# Nanobody edits against a bacterial ester cyclase

Target, a bacterial ester cyclase (the sequence may be one domain of it): MSAETNKQLVQLWILEGWNKNKNKEVIEQVFAQNWIDGNPSFTDQPQGIEGALYFVNVYRNIFPDIQFELTHIISDEKFVTFRFVAEATHQGEFMGINPTGKRVKFSGIVIHRVENNRFVETWNEIDLLGIKNQLEKN
Starting binder, a 118-residue nanobody: QVQLVESGGGLVQPGGSLRLSCVDSRSNFDAYAYNWYRQAPGKERELVAALQRMLGPKYADSVKGRFTISRDNAKNTVYLQMRDLKPEDTAVYYCNLQVGRRGEDTPWGQGTQVTVSS

Predicted starting complex, target first:
Amino acid sequence: MSAETNKQLVQLWILEGWNKNKNKEVIEQVFAQNWIDGNPSFTDQPQGIEGALYFVNVYRNIFPDIQFELTHIISDEKFVTFRFVAEATHQGEFMGINPTGKRVKFSGIVIHRVENNRFVETWNEIDLLGIKNQLEKN
Amino acid sequence: QVQLVESGGGLVQPGGSLRLSCVDSRSNFDAYAYNWYRQAPGKERELVAALQRMLGPKYADSVKGRFTISRDNAKNTVYLQMRDLKPEDTAVYYCNLQVGRRGEDTPWGQGTQVTVSS
Repeated sequence: MSAETNKQLVQLWILEGWNKNKNKEVIEQVFAQNWIDGNPSFTDQPQGIEGALYFVNVYRNIFPDIQFELTHIISDEKFVTFRFVAEATHQGEFMGINPTGKRVKFSGIVIHRVENNRFVETWNEIDLLGIKNQLEKN
Repeated sequence: QVQLVESGGGLVQPGGSLRLSCVDSRSNFDAYAYNWYRQAPGKERELVAALQRMLGPKYADSVKGRFTISRDNAKNTVYLQMRDLKPEDTAVYYCNLQVGRRGEDTPWGQGTQVTVSS
């Protein structure tokens, strides 16, 4: 029961939030107010749920048309993990590279710790080098 | 317990260079972002450089173009390469994890002294 509920949180976040560009409308249904970025990437990222929105805004500024395909979702009662493949157009500064307009395709794995039907802590491993290599091709 | 160890400081003439090192012995070193700070006598600790995973590095205005932050994952080390050093760069330099982790504070280390004088 809670494993299935945890998978439904991921589906809500990715399919309704990200893929329909409705992250702000969905975020409080999915993220805890005291959410923790388990491996933060950004110096100016706020603590709590505002940090999750900050993460979204950074990605949206770089990849405004990003679309995710969920390839795997695996969960127990406490953790849900998913693998995605994403496609996007490069429209903002990424790793020192100014906007190129190139299409990129990349994958990642994300782990969420879940309490009270909300994500409370998140770790991500995203193929950032794969993106950089695609952007540096002729 | 997380302990970050700074080294590489010293006495240098104006215009000189130093490379500071920050060693983190944890097995998941590459999962974190690291910052360099400095504190001159009688002043508050200030951010000098930030190593961001997706965005380019961030620098204080006073060091832009002179300092470069980088990492070597094989050595679990973050570097601060300082060039064209000025007397105003004299301070104790510290590294630390990015603020916003799950409530566990990383204690400040002893830092490494950089002194720029003729």

The binder sits over a groove lined by target loops I36 to Q47 and E93 to G96, helix residues such as Y54, V58, Y59 and L128, and strand residues R113, E121, N124 and E125. The site mixes a greasy patch (F42, Y59, F94, L128) with exposed acids (D44, E121, E125). In the starting design, the binder's CDR2 residue M54 covers the greasy patch, while K58 in CDR2 and R102 in CDR3 form salt bridges with D44 and E121.

Both structures and binding outcomes are computed, the latter from interface scores on predicted models; nothing here was measured. Residues are numbered sequentially along each chain, not by an antibody scheme.

## 1. Y32R + R53T

Carrying Y32R + R53T, the binder is predicted to form a stronger interaction with the target than the starting design does, so both edits are carried forward.

Y32, in CDR1, has no steady target contact. R32 hydrogen-bonds to N39, S41 and N124, packs on N39 and S41, and forms a salt bridge with E125. In CDR2, R53 gives up its backbone hydrogen bond and packing with S41, and T53 only grazes M95 and L128. The new charge pair with E125 may account for much of the gain, but the two edits are not tested apart.

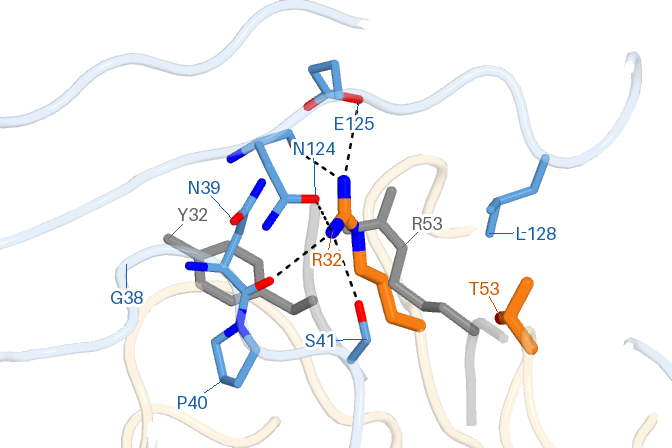
Close-up of Y32R and R53T, with the old side chains gray, the new ones orange and target residues including N39, S41, N124 and E125 blue. Dashes in these pictures mark polar contacts in a single prediction; the text counts only contacts that most of the models share.

## 2. M54F + Q98E

M54F + Q98E seems to hurt binding badly in the predictions, and the current lead stays as it was.

In the lead, M54 packs on F42, Y59, F94 and L128 and shares a backbone hydrogen bond with M95. Q98, in CDR3, lightly touches P40, F42 and T43. The model finds no reliable placement for the variant, so its new contacts cannot be read. Phenylalanine is also greasy, but its rigid ring may fit less well than flexible methionine; the glutamate could equally be at fault.

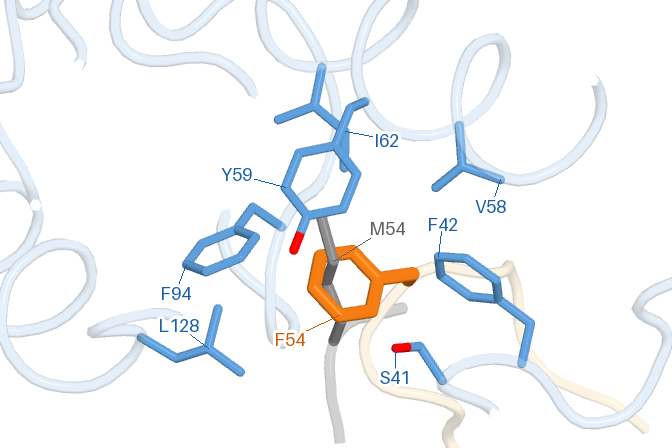
Close-up of M54F, with target residues F42, Y59, F94 and L128 among those drawn.

## 3. N35E

Should the binder carry N35E, its affinity for the target is predicted to fall, so N35 is kept.

This CDR1 residue hydrogen-bonds to the target's T43, and E35 keeps that bond. The listed contacts therefore don't explain the drop. The plainest difference is the added negative charge, which may be unwelcome at this spot.

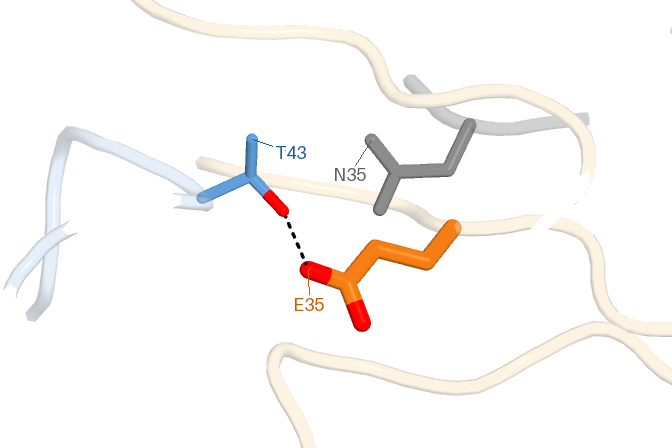
Close-up of N35E beside target residue T43.

## 4. R32S + G100T

Under R32S + G100T, the interface with the target is predicted to become far weaker than in the current lead, and neither edit is kept.

R32 holds N39, S41, N124 and E125 through hydrogen bonds, packing and a salt bridge. Serine is short and uncharged, so it cannot replace the charge pair. G100, in CDR3, lightly touches G38, N39 and P40, and a threonine there adds bulk. Either change could contribute, and the variant's pose is too uncertain to divide the blame.

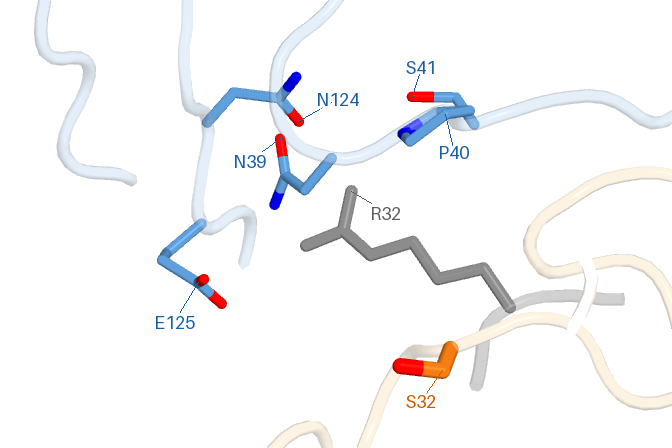
Close-up of R32S, with target residues N39, P40, S41, N124 and E125.

## 5. M54Y

Once M54Y is made, the interaction with the target is severely undermined, according to the predictions; the current lead keeps M54.

Here the edit stands alone, so the loss belongs to it. Methionine's contacts with F42, Y59, F94 and L128 give way to a tyrosine that the model cannot place with confidence. A likely reason is that the bulkier ring, with its polar hydroxyl, suits this greasy patch poorly.

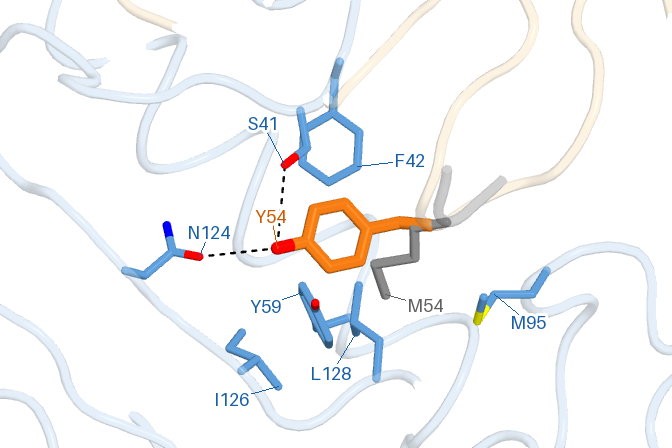
Close-up of M54Y, with target residues F42, Y59, M95 and L128 among those drawn.

## 6. D30Q + G100K + R101Y

Carrying D30Q + G100K + R101Y, the binder is predicted to form a far weaker interaction with the target than the current lead does, and all three edits are dropped.

D30, in CDR1, lies near the target's E125, a like charge, so glutamine should ease some repulsion. That does not save the variant. In CDR3, R101 forms a salt bridge with E121 and a backbone hydrogen bond with G38, despite having R113 nearby. Tyrosine cannot supply the positive charge, which may matter here, though G100K changes the same loop and the three are not separated.

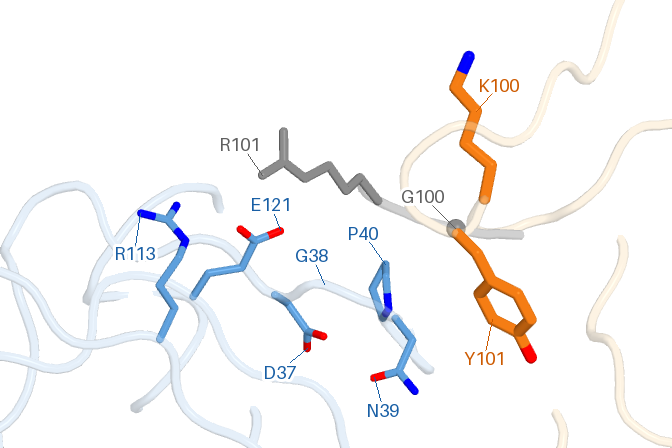
Close-up of G100K and R101Y, the variant laid onto the earlier design's pose, with target residues G38, N39, R113 and E121 among those drawn.

## 7. M54F + K58Y + G100P

M54F + K58Y + G100P seems to hurt binding greatly in the modelled complex, and the current lead is unchanged.

M54 covers the greasy patch, K58 packs on D44 and forms a salt bridge with it, and G100 skims G38, N39 and P40. Tyrosine at 58 carries no charge to pair with D44, which is one plausible cost. Proline at 100 also restricts the loop's backbone. With no dependable pose, the three effects cannot be told apart.

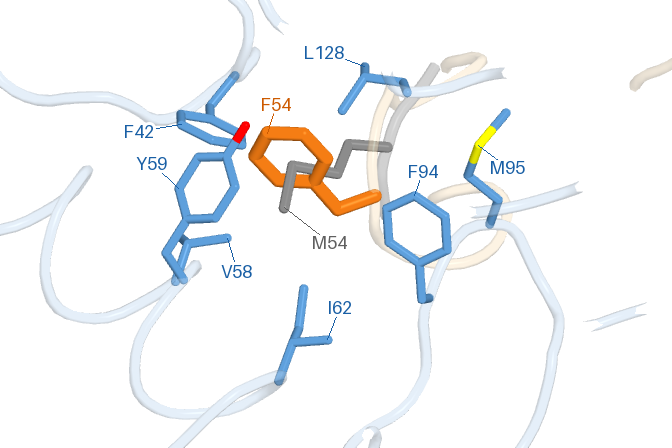
Close-up of M54F, with target residues F42, Y59, F94, M95 and L128 among those drawn.

## 8. A50N + L55F

Should the binder carry A50N + L55F, its affinity for the target is predicted to fall sharply, so A50 and L55 remain.

Both residues are in CDR2. A50 packs on T43, and L55 packs on F42 and V58. Each edit enlarges the side chain, and crowding is a reasonable suspicion, but the variant has no trustworthy pose to show which one does the damage.

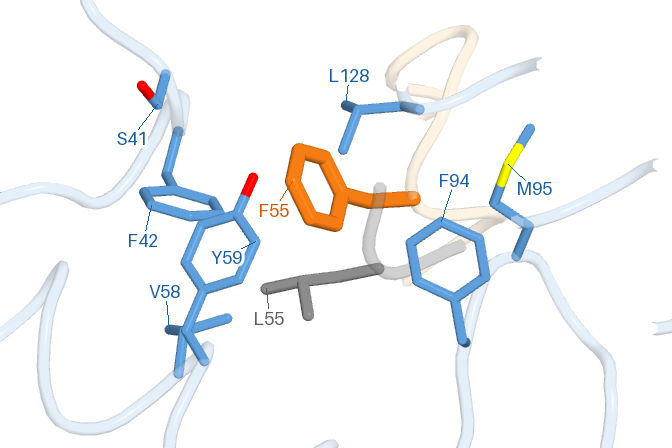
Close-up of L55F, with target residues F42, V58 and Y59 among those drawn.

## 9. R32F + M54F + Q98E

Under R32F + M54F + Q98E, the interface with the target is predicted to become far weaker, and the current lead stands.

Phenylalanine at 32 has no charge to offer E125 and loses arginine's hydrogen bonds to N39, S41 and N124. The other two edits already fared badly as a pair, so this variant cannot isolate the effect of R32F.

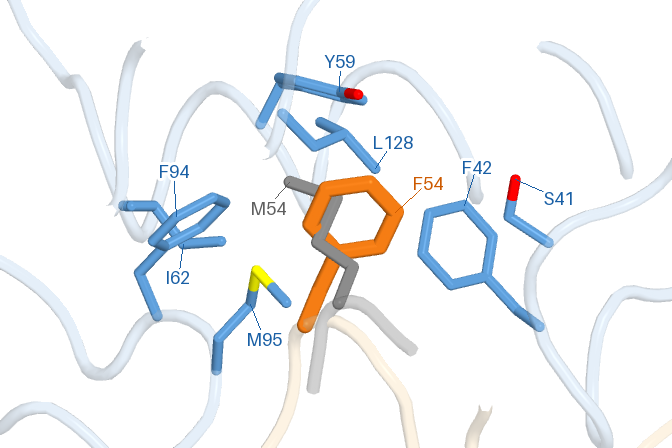
Close-up of M54F, with target residues F42, Y59, F94 and L128 among those drawn.

## 10. R102A

Once R102A is made, the interaction with the target is strengthened, the predictions suggest, and the edit joins the current lead.

In this lead, R102 no longer pairs with E121 as it does in the starting design; it only packs on Q47. A102 makes a hydrogen bond to Q47 through its own backbone. Nearby, Q98 gains packing on T43 and a hydrogen bond to its backbone, and R101 packs on I36. The long charged side chain was perhaps doing little, so trimming it costs little and may let the loop settle closer.

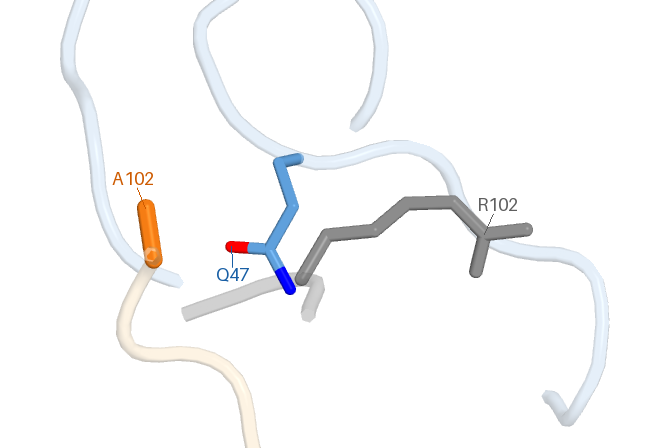
Close-up of R102A, the old binder laid onto the new pose, with target residue Q47.

## 11. M54I

Carrying M54I, the binder is predicted to form an interaction with the target that about matches that of the current lead; M54 is retained.

I54 keeps every listed contact: packing on F42, Y59, F94 and L128, and the backbone hydrogen bond with M95. Isoleucine is greasy and has no ring, which probably explains why it is tolerated where tyrosine is not.

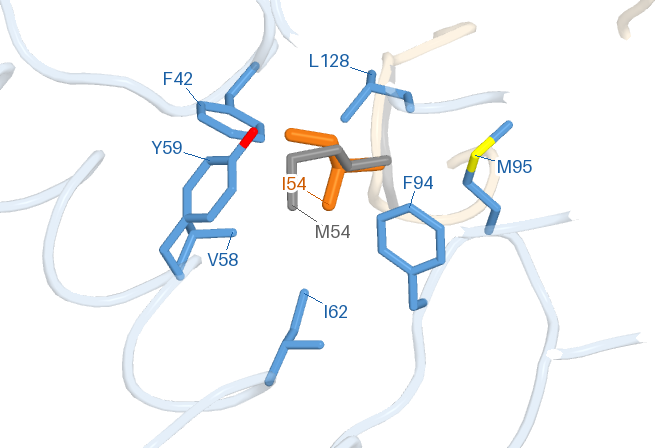
Close-up of M54I, with target residues F42, Y59, F94, M95 and L128 among those drawn.

## 12. R32S + L51K + K58T

R32S + L51K + K58T seems to hurt binding severely, as modelled, and the current lead holds.

Two salt bridges are at stake: R32 with E125, and K58 with D44. Serine and threonine are both uncharged and can form neither. L51, in CDR2, makes only slight contact with T43, so lysine's effect there is hard to judge. Loss of charge pairing is the likeliest reason, though the edits are not separated.

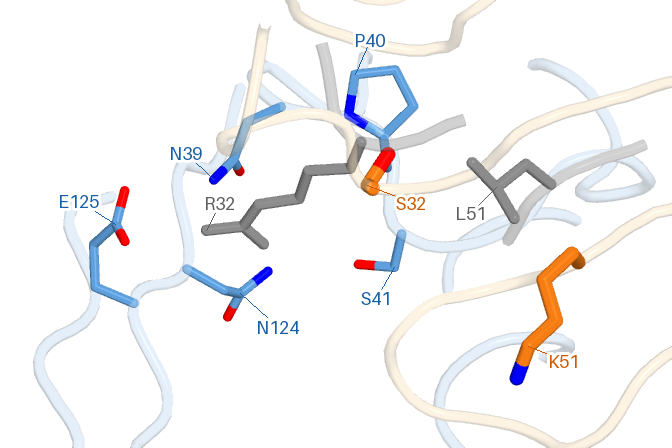
Close-up of R32S and L51K, with target residues N39, P40, S41, N124 and E125.

## 13. A50R

Should the binder carry A50R, its affinity for the target is predicted to fall steeply, so A50 stays.

This edit is made alone. Small A50 packs on T43; arginine is far larger and charged, and the model no longer settles on a credible pose. Too little room beside T43 is the probable cause.

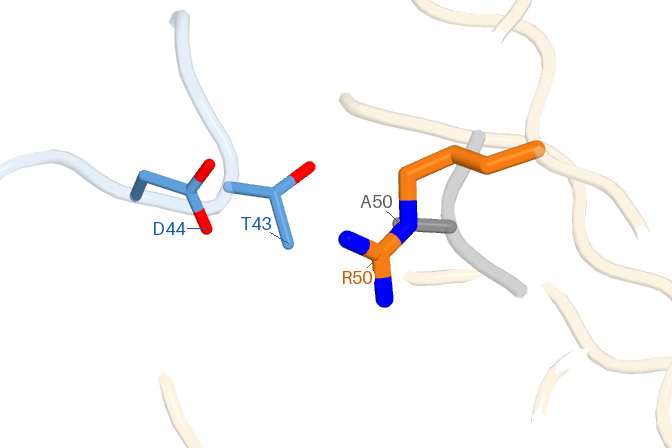
Close-up of A50R, with target residues T43 and D44.

## 14. A50R + T53R + Q98L

Under A50R + T53R + Q98L, the interface with the target is predicted to become far weaker, and the current lead is kept.

A50R is enough by itself to cause a loss this large, so the variant says little about its partners. In the lead, T53 packs on S41 and shares a backbone hydrogen bond with it, while Q98 packs on P40 and T43 and hydrogen-bonds to T43's backbone.

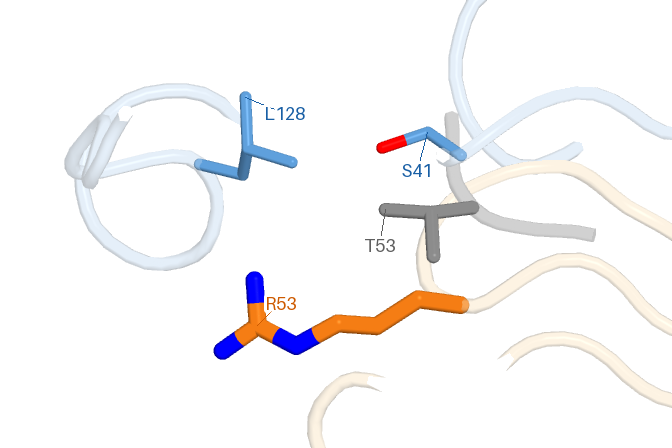
Close-up of T53R, the variant laid onto the earlier design's pose, with target residues S41 and L128.

## 15. Y34Q + Q52E + Q98L

Once Y34Q + Q52E + Q98L is made, the interaction with the target is strengthened, by the model's reckoning, and all three edits are carried forward.

Position 34, in CDR1, has no steady target contact before or after. In CDR2, E52 keeps the hydrogen bond to T43's backbone and shifts its packing from T43 to F42. L98 gives up glutamine's hydrogen bond but packs on P40, S41 and F42; a greasy side chain plausibly suits the proline and phenylalanine. N35 and framework residue L47 now pack on T43, while T53 loses its contacts with S41. The gain belongs to the set, not to any one edit.

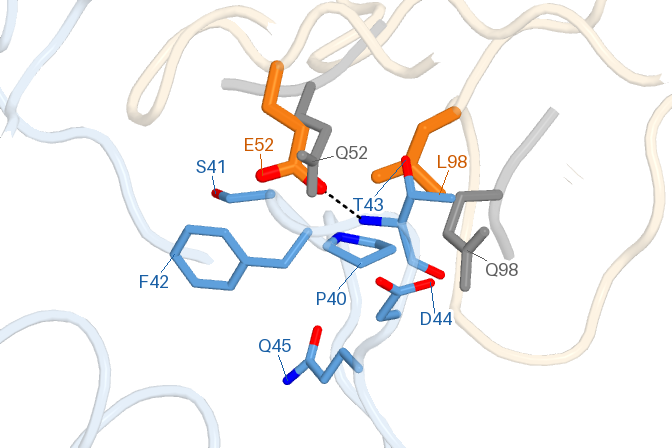
Close-up of Q52E and Q98L, with target residues P40, S41, F42 and T43 among those drawn.

## The final design

The best design is the last variant, carrying Y32R, Y34Q, Q52E, R53T, Q98L and R102A. It is predicted to bind far better than the starting design, with moderate confidence in the modelled interface.

Final binder: QVQLVESGGGLVQPGGSLRLSCVDSRSNFDARAQNWYRQAPGKERELVAALETMLGPKYADSVKGRFTISRDNAKNTVYLQMRDLKPEDTAVYYCNLLVGRAGEDTPWGQGTQVTVSS

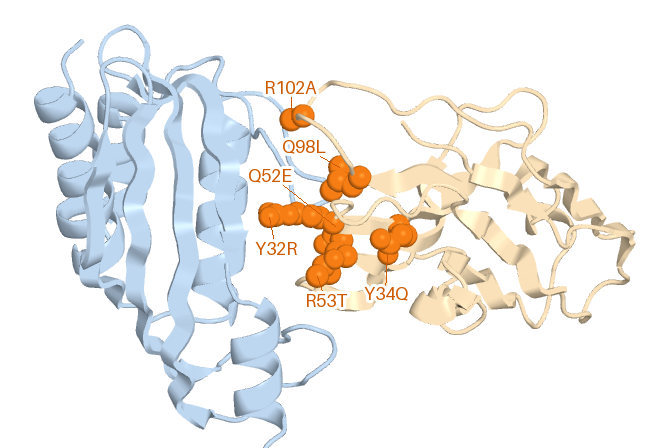
The whole final complex, with the target pale blue, the binder pale orange and the side chains that differ from the start shown as orange spheres.

## What this target wants from a binder

The predictions favor a flexible or branched greasy side chain at position 54, facing F42, Y59, F94 and L128. Methionine and isoleucine serve about equally; tyrosine fails alone, and phenylalanine fails in every combination tried. Position 50 should stay small against T43: arginine alone is very costly, and asparagine fails alongside L55F.

Positive charge appears useful at 32, 58 and 101, opposite E125, D44 and E121. Every variant that removes one of these charges fares far worse, but always with other edits present. At 102, by contrast, alanine is favored over arginine.

Position 35 favors asparagine over glutamate. At 98, leucine is part of a successful set, while glutamate appears only in failures shared with M54F. Glutamate at 52 is acceptable in that same successful set. Glycine at 100 is the cautious choice, since threonine, lysine and proline all appear in failed variants, though never alone.